The problem at this site is a mixed surface: a greasy patch that rewards close packing, ringed by acidic side chains and ending in a loop that offers mostly bare backbone. A binder has to bury nonpolar surface and also satisfy charge and hydrogen bonds. The target is the growth inhibitor PemK, the bacterial toxin of a toxin-antitoxin pair. Every pose and ranking here comes from a structure prediction model, and no experiment has confirmed any of them.

Target, PemK: MRRGDIVTVVIQGDYGKPRPALVIQSDLFSDHPSITILPITSDRRDGAPLFRLDVEPDAENGLRLPCQIMVDKAQTVRGEKIGDRIGRLTDDQMVAVNQALALWVGLG

Starting binder, 93 residues: SERARKLVARLRAAAEYLKKAGRRFYADDGGKQRLFISLTRKFERNLAAVPPDDIAGMKRAAREHYDDMMRAFGQSPRVRLTLYLLFGRVLAS

Co-folded model of the target and the binder:
Amino acid sequence: MRRGDIVTVVIQGDYGKPRPALVIQSDLFSDHPSITILPITSDRRDGAPLFRLDVEPDAENGLRLPCQIMVDKAQTVRGEKIGDRIGRLTDDQMVAVNQALALWVGLG
Amino acid sequence: SERARKLVARLRAAAEYLKKAGRRFYADDGGKQRLFISLTRKFERNLAAVPPDDIAGMKRAAREHYDDMMRAFGQSPRVRLTLYLLFGRVLAS
Repeated sequence: MRRGDIVTVVIQGDYGKPRPALVIQSDLFSDHPSITILPITSDRRDGAPLFRLDVEPDAENGLRLPCQIMVDKAQTVRGEKIGDRIGRLTDDQMVAVNQALALWVGLG
Repeated sequence: SERARKLVARLRAAAEYLKKAGRRFYADDGGKQRLFISLTRKFERNLAAVPPDDIAGMKRAAREHYDDMMRAFGQSPRVRLTLYLLFGRVLAS
């Protein structure tokens, strides 16, 4: 499991229903018991283009519907909450994620 | 087109971010604060004048604003970083 992978995760309050999420934890901390992720939703919303990033489904990312990465909803979960790897983002898409994260956490 | 609509929405959000940034970065320098905000409002006006599906025109407005801001504020590392984070992908594509 590497930064940029799309995985399933069980988030509290969803009756144990797995949801797609993007791994953003640095690979240099991959042995840490917890993993920081961004949730991915098919419930697209306009009006937040700086921290809701569109992703179209493709064979590499494993998504089945048009989705958004929710940069404003970063969560750290225990590693046992992570299920299957279903795909990964391209390097170009990860640049967009990195820039959105930097803005969200106040680096710019 | 959907691509053009999303681009203009992103650039408008960048302008709103920058107006807030100008007030914060230059809270104790009214001259620089006013210039920062006035350049950003010029960008908003220029962007509003671009026809709805003219992606190249939207990018040209963003490029002009980036250059204006770099000329006036490019000595600030924080401003340089903020401009990169807001405009870097738009201007590279």

On the target, Leu50 and Leu103 supply much of the greasy surface, with Pro49, Ala96 and Ala102 nearby. Asp46, Asp54 and Asp92 carry negative charge, Gln99 is polar, and Gly106 to Gly108 form the loop. The binder meets this surface with its helices 1 and 4.

## Trial 1: p.Tyr17Ile/p.Leu81Val

This mutant pairs p.Tyr17Ile on helix 1 with p.Leu81Val on helix 4. It ranks far worse than the starting design, which remains the working design. Binder Tyr17 had packed on target Leu50 and Leu103 while its side chain hydrogen-bonded to the Gly108 backbone; Leu81 only grazed Leu107 and Gly108. The model settles on no reliable pose for the mutant. Isoleucine cannot make tyrosine's hydrogen bond, which may contribute, but the pair is not separated.

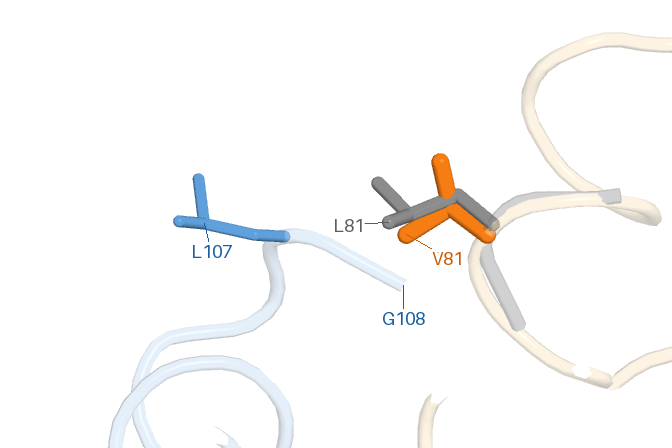
Binder p.Leu81Val laid onto the earlier pose, with the old side chain gray, the new one orange, and target Leu107 and Gly108 blue. In every panel, a dashed line is a polar contact in that particular model; the text goes by what most predictions agree on, which may be fewer bonds.

## Trial 2: p.Ala13Glu/p.Leu81Phe

Here p.Ala13Glu on helix 1 joins p.Leu81Phe on helix 4. The mutant underperforms the working design in silico, and the starting design stays in place. Ala13 had packed on target Pro49 and Leu50. Glu13 keeps both, adds Ala48, and its side chain hydrogen-bonds to the Leu50 backbone. Phe81 now packs on Leu107, while binder Arg24 and Phe25 gain contacts with Gly108. More contacts accompany a worse ranking, so the contact list does not explain the result.

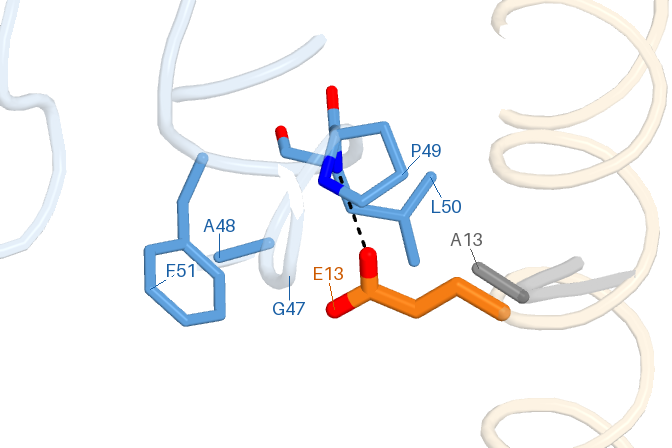
Binder p.Ala13Glu beside target Gly47, Ala48, Pro49, Leu50 and Phe51.

## Trial 3: p.Gly22Ala/p.Phe25Arg

Both mutations, p.Gly22Ala and p.Phe25Arg, lie toward the end of helix 1. Together they outperform the starting design in silico and become the working design. Residue 22 has no steady target contact before or after. Phe25 had only brushed target Gly108, whereas the Arg25 side chain hydrogen-bonds to that residue's backbone; binder Arg78 gains a similar bond to the Gly106 backbone. A polar side chain plausibly suits this exposed loop better than phenylalanine does.

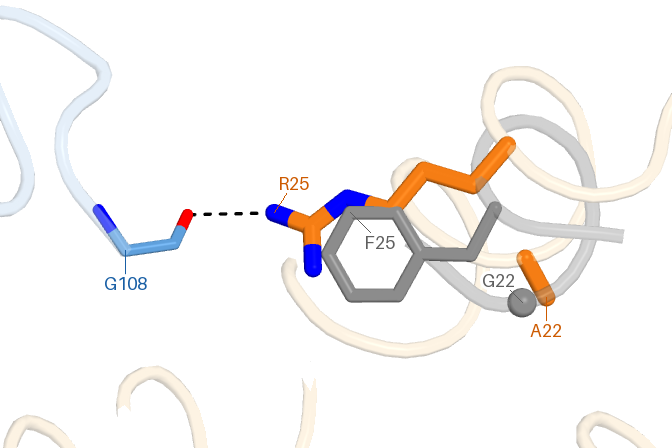
Binder p.Gly22Ala and p.Phe25Arg near target Gly108.

## Trial 4: p.Ala9Val/p.Arg89Val

The next mutant carries p.Ala9Val on helix 1 and p.Arg89Val on helix 4. Predicted binding is weaker, and the Trial 3 mutant remains the working design. Val9 turns a slight touch on target Pro49 into real packing. At the other site, Arg89 had formed a salt bridge with Asp92 and packed on Val95, Ala96 and Gln99; Val89 only skims Val95 and Gln99. Losing the charge pairing with Asp92 probably outweighs the gain at Pro49.

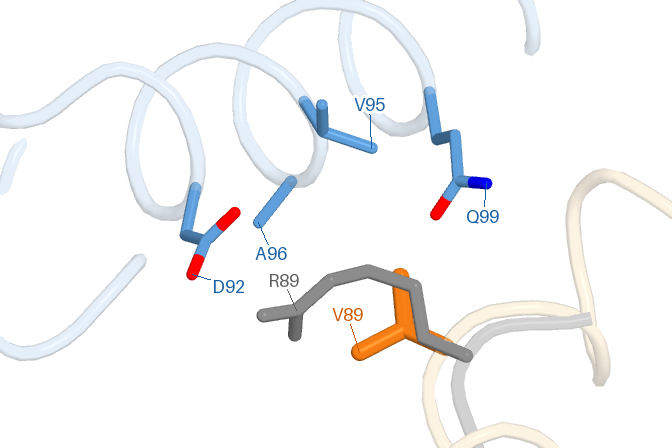
Binder p.Arg89Val with target Asp92, Val95, Ala96 and Gln99.

## Trial 5: p.Ala14Leu/p.Arg89Tyr

Helix 1 takes p.Ala14Leu and helix 4 takes p.Arg89Tyr. The modelled interface deteriorates badly, so the working design does not change. Ala14 had made only light contact with target Leu50, while Arg89 held its salt bridge with Asp92 and its packing on Val95, Ala96 and Gln99. No new contacts can be read, because the predicted placement is unreliable. Tyrosine lacks the positive charge that paired with Asp92, a likely but unisolated part of the loss.

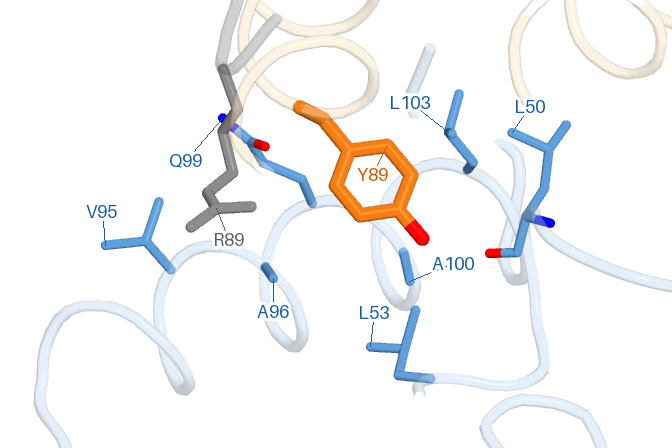
Binder p.Arg89Tyr laid onto the earlier pose, with target Leu50, Leu53, Val95, Ala96, Gln99, Ala100 and Leu103.

## Trial 6: p.Ala13Tyr/p.Thr82Leu

This trial combines p.Ala13Tyr on helix 1 with p.Thr82Leu on helix 4. It is predicted to be strongly harmful, and the working design stands. Ala13 had packed on target Pro49 and Leu50, and Thr82 on Gly108. The model cannot place the mutant with confidence, so neither replacement has contacts worth interpreting. Both new side chains are larger than the old ones, and crowding is a possible cause.

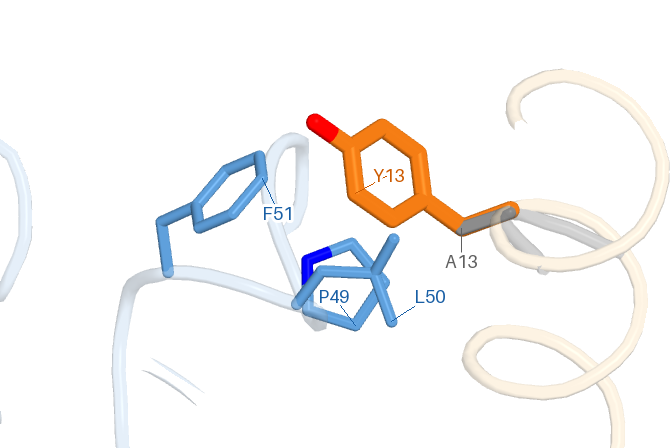
Binder p.Ala13Tyr laid onto the earlier pose, near target Pro49, Leu50 and Phe51.

## Trial 7: p.Arg10Tyr/p.Tyr84Trp

Two aromatic side chains arrive: p.Arg10Tyr on helix 1 and p.Tyr84Trp on helix 4. The mutant ranks better and becomes the working design. Arg10 had packed on target Leu50; Tyr10 packs on both Pro49 and Leu50. Trp84, by contrast, gives up Tyr84's hydrogen bond to Gln99 and merely grazes that residue. Elsewhere, the Arg78 side chain gains hydrogen bonds to the backbones of Leu107 and Gly108. An uncharged aromatic ring at position 10 plausibly suits the greasy patch, though Trp84's share is unknown.

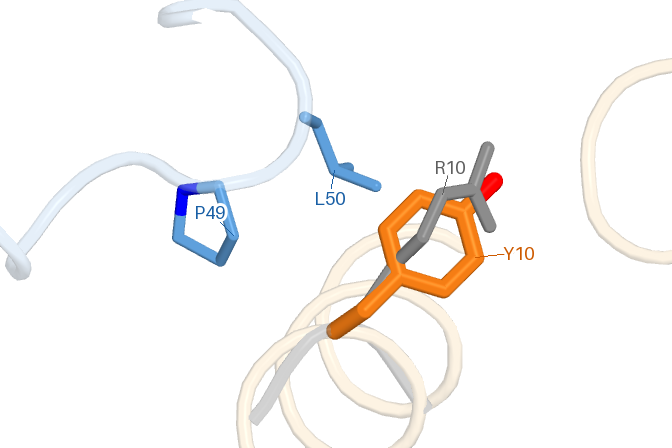
Binder p.Arg10Tyr against target Pro49 and Leu50.

## Trial 8: p.Glu2Val/p.Tyr17Met

Both mutations, p.Glu2Val and p.Tyr17Met, fall on helix 1. Predicted binding is far weaker, and the Trial 7 mutant stays as the working design. Glu2 had no steady target contact. Tyr17 still packed on target Leu50 and Leu103 and hydrogen-bonded to the Gly108 backbone. The mutant yields no dependable pose. Methionine is nonpolar but cannot replace the tyrosine's hydrogen bond, which may matter here.

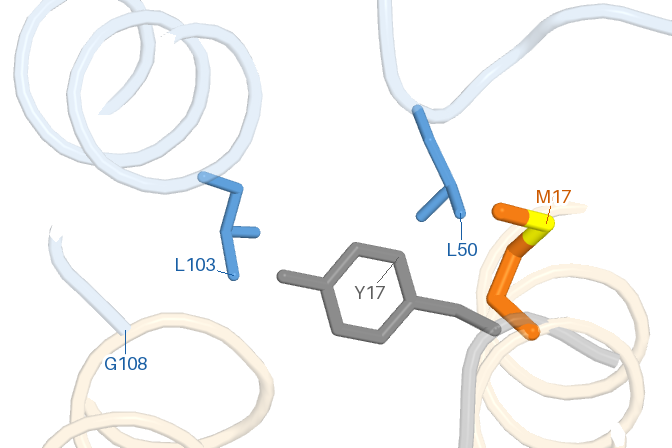
Binder p.Tyr17Met with target Leu50, Leu103 and Gly108.

## Trial 9: p.Arg5Gln/p.Arg25Glu

Two positive charges leave helix 1 through p.Arg5Gln and p.Arg25Glu. The change is predicted to be harmless, ranking about level with the working design, which is kept. Gln5 loses Arg5's salt bridge with target Asp46, and Glu25 loses the hydrogen bond to the Gly108 backbone. Arg78 also drops its contacts with Leu107 and Gly108. In partial exchange, Arg24 hydrogen-bonds to the Gly108 backbone and Leu81 packs on Leu107. These gains may offset the losses.

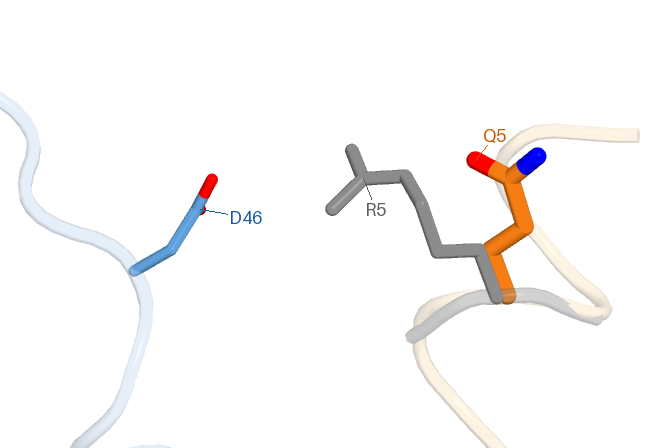
Binder p.Arg5Gln facing target Asp46.

## Trial 10: p.Asn46Asp/p.Gly88Ser

The mutations are p.Asn46Asp on helix 2 and p.Gly88Ser on helix 4. This mutant outperforms its predecessor in silico and is the new working design. Binder residue 46 has no steady target contact in either form. Gly88 had none either, but Ser88 hydrogen-bonds to target Gln99. That added polar contact is a reasonable explanation, although the contribution of Asp46 on the binder is not isolated.

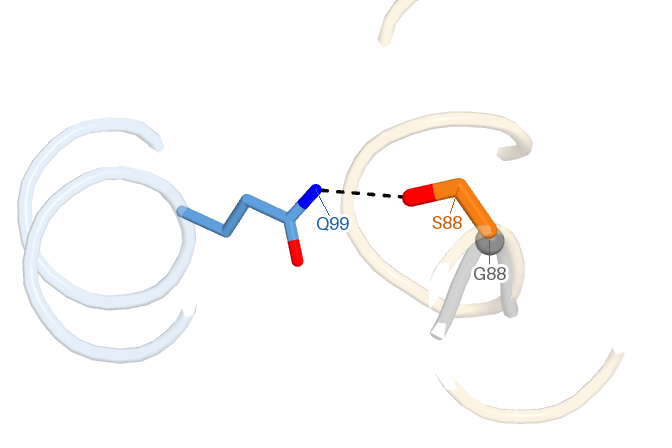
Binder p.Gly88Ser beside target Gln99.

## Trial 11: p.Lys6Arg/p.Thr82Ala

Helix 1 receives p.Lys6Arg and helix 4 p.Thr82Ala. The mutant ranks worse, leaving the Trial 10 mutant as the working design. Lys6 had a salt bridge with target Asp54 despite sitting near the like-charged Arg44. Arg6 keeps both features and adds a salt bridge with Glu56. Ala82 still packs on Gly108, as Thr82 did, and Leu81 and Leu86 pick up packing on Leu107 and Leu50. Nothing in these contacts accounts for the decline.

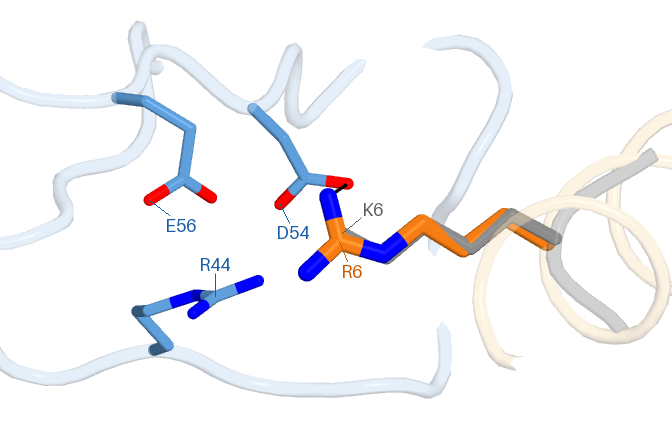
Binder p.Lys6Arg with target Arg44, Asp54 and Glu56.

## Trial 12: p.Lys6Ile/p.Leu81Gly

Position 6 changes again, as p.Lys6Ile, together with p.Leu81Gly on helix 4. The modelled interface deteriorates sharply, and the working design is retained. Lys6 had paired with target Asp54, and Leu81 had packed on Gly108. The mutant's pose is too uncertain to show what replaces them. Isoleucine has no charge to offer Asp54 and glycine has no side chain to pack, so either loss could contribute.

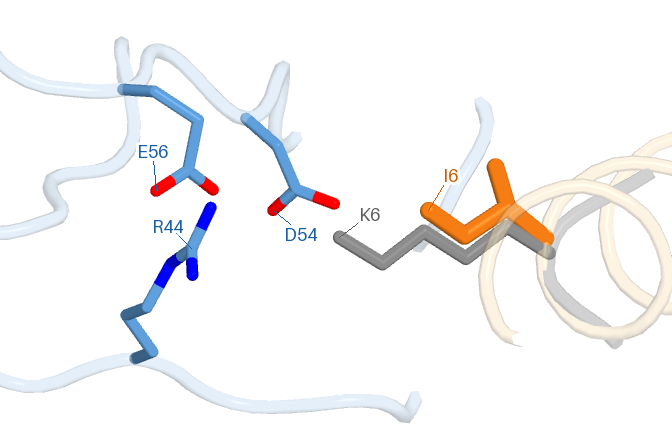
Binder p.Lys6Ile laid onto the earlier pose, near target Arg44, Asp54 and Glu56.

## Trial 13: p.Tyr17Ile/p.Leu81Thr

The mutation p.Tyr17Ile returns, now with p.Leu81Thr. The pair is predicted to be severely harmful, so the working design holds. Tyr17 had joined target Leu50 and Leu103 to the Gly108 backbone, and Leu81 had packed on Gly108. Again no trustworthy arrangement emerges. The missing tyrosine hydrogen bond remains a plausible factor, but residue 81 changes as well.

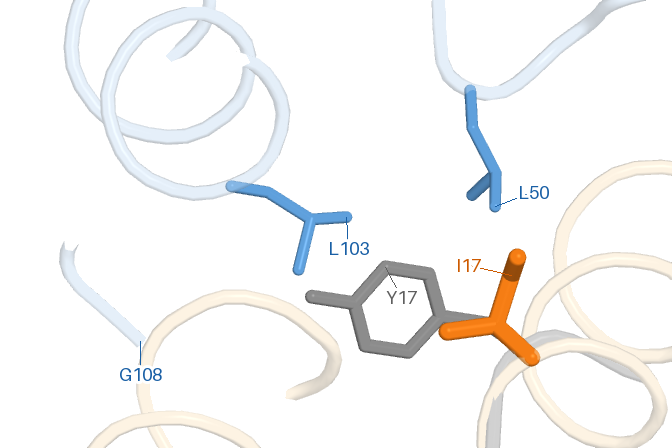
Binder p.Tyr17Ile with target Leu50, Leu103 and Gly108.

## Trial 14: p.Ala13Arg/p.Tyr17Arg

Two arginines enter helix 1 as p.Ala13Arg and p.Tyr17Arg. The mutant ranks far worse than the working design, which carries on. Ala13 had packed on target Pro49 and Leu50; Tyr17 had packed on Leu50 and Leu103 and bonded to the Gly108 backbone. The prediction gives no secure placement for either arginine. Bringing two positive charges to a largely nonpolar patch is a likely handicap.

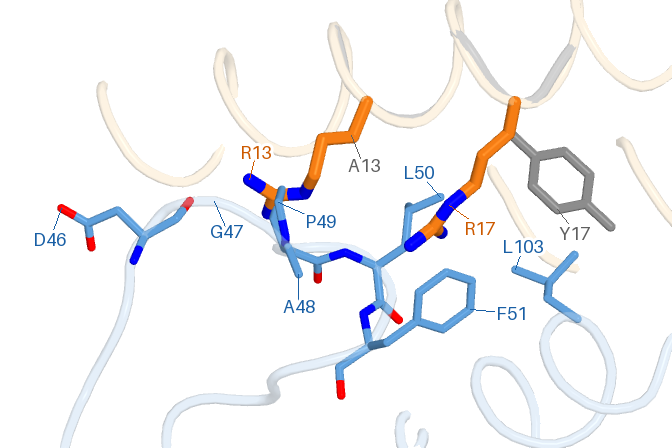
Binder p.Ala13Arg and p.Tyr17Arg laid onto the earlier pose, around target Asp46 to Phe51 and Leu103.

## Trial 15: p.Tyr10Arg/p.Ser88Gly

This mutant restores the starting residues at two positions, with p.Tyr10Arg on helix 1 and p.Ser88Gly on helix 4. Predicted binding is far weaker, and the working design is unchanged. Arg10 still packs on target Leu50, as Tyr10 did, and Leu86 gains packing there. Gly88, however, loses Ser88's hydrogen bond to Gln99. That loss may contribute, but the contacts alone hardly explain so large a drop.

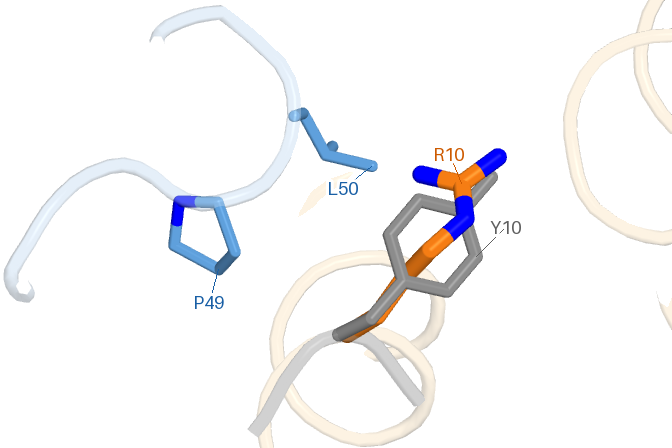
Binder p.Tyr10Arg near target Pro49 and Leu50.

## Trial 16: p.Leu86His/p.Arg89Glu

Both mutations, p.Leu86His and p.Arg89Glu, are on helix 4. The result is predicted to be strongly harmful, and the working design is not replaced. Leu86 had packed on target Leu103. Arg89 had held Asp92 through a salt bridge and a backbone-directed hydrogen bond, and packed on Ala96 and Gln99. The mutant has no reliable pose. Glu89 would set a negative charge against Asp92, a probable source of trouble.

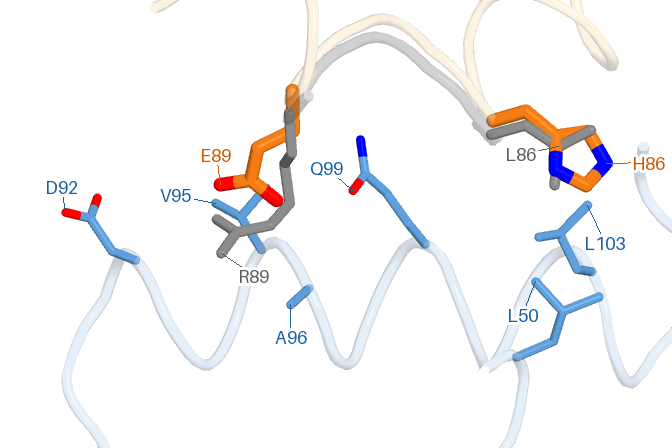
Binder p.Leu86His and p.Arg89Glu with target Leu50, Asp92, Val95, Ala96, Gln99 and Leu103.

## The design that stands

The Trial 10 mutant is the overall best, and it ranks far better than the starting design. It carries p.Arg10Tyr, p.Gly22Ala, p.Phe25Arg, p.Asn46Asp, p.Tyr84Trp and p.Gly88Ser.

Final binder: SERARKLVAYLRAAAEYLKKAARRRYADDGGKQRLFISLTRKFERDLAAVPPDDIAGMKRAAREHYDDMMRAFGQSPRVRLTLWLLFSRVLAS

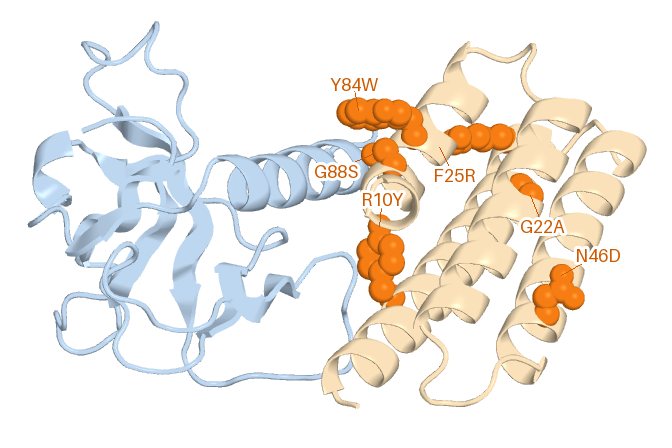
The whole final complex, with the target pale blue, the binder pale orange, and the side chains that differ from the start shown as orange spheres.

## What this target wants from a binder

The predictions favor a nonpolar core on helices 1 and 4, framed by well-placed polar groups. Tyr17 is the clearest position to keep: isoleucine, methionine and arginine all accompany large losses, though always beside another mutation. It combines an aromatic ring for Leu50 and Leu103 with a hydrogen bond to the Gly108 backbone. Position 13 favors small alanine, since glutamate, tyrosine and arginine all rank worse in their pairs. Position 10 appears to favor tyrosine over arginine, with the same caveat.

On helix 4, Arg89 is worth keeping for Asp92: valine, tyrosine and glutamate all coincide with losses. Leu85 and Leu86 supply nonpolar packing toward Leu103; Leu85 is never tested, and Leu86 only once, in a pair. Ser88 offers Gln99 a hydrogen bond. Lysine is the best residue tried at position 6, near Asp54, but even arginine, which keeps the charge, ranks worse alongside p.Thr82Ala. Leucine is likewise the safest choice seen at position 81.

The loop from Gly106 to Gly108 favors side chains that can hydrogen-bond to backbone, such as Arg25 and Arg78. Arg25 and Arg5 look negotiable, however, since losing both together costs little. What to avoid is bulk or charge at position 13, loss of the positive charge at position 89, and the assumption that more contacts mean a better predicted binder.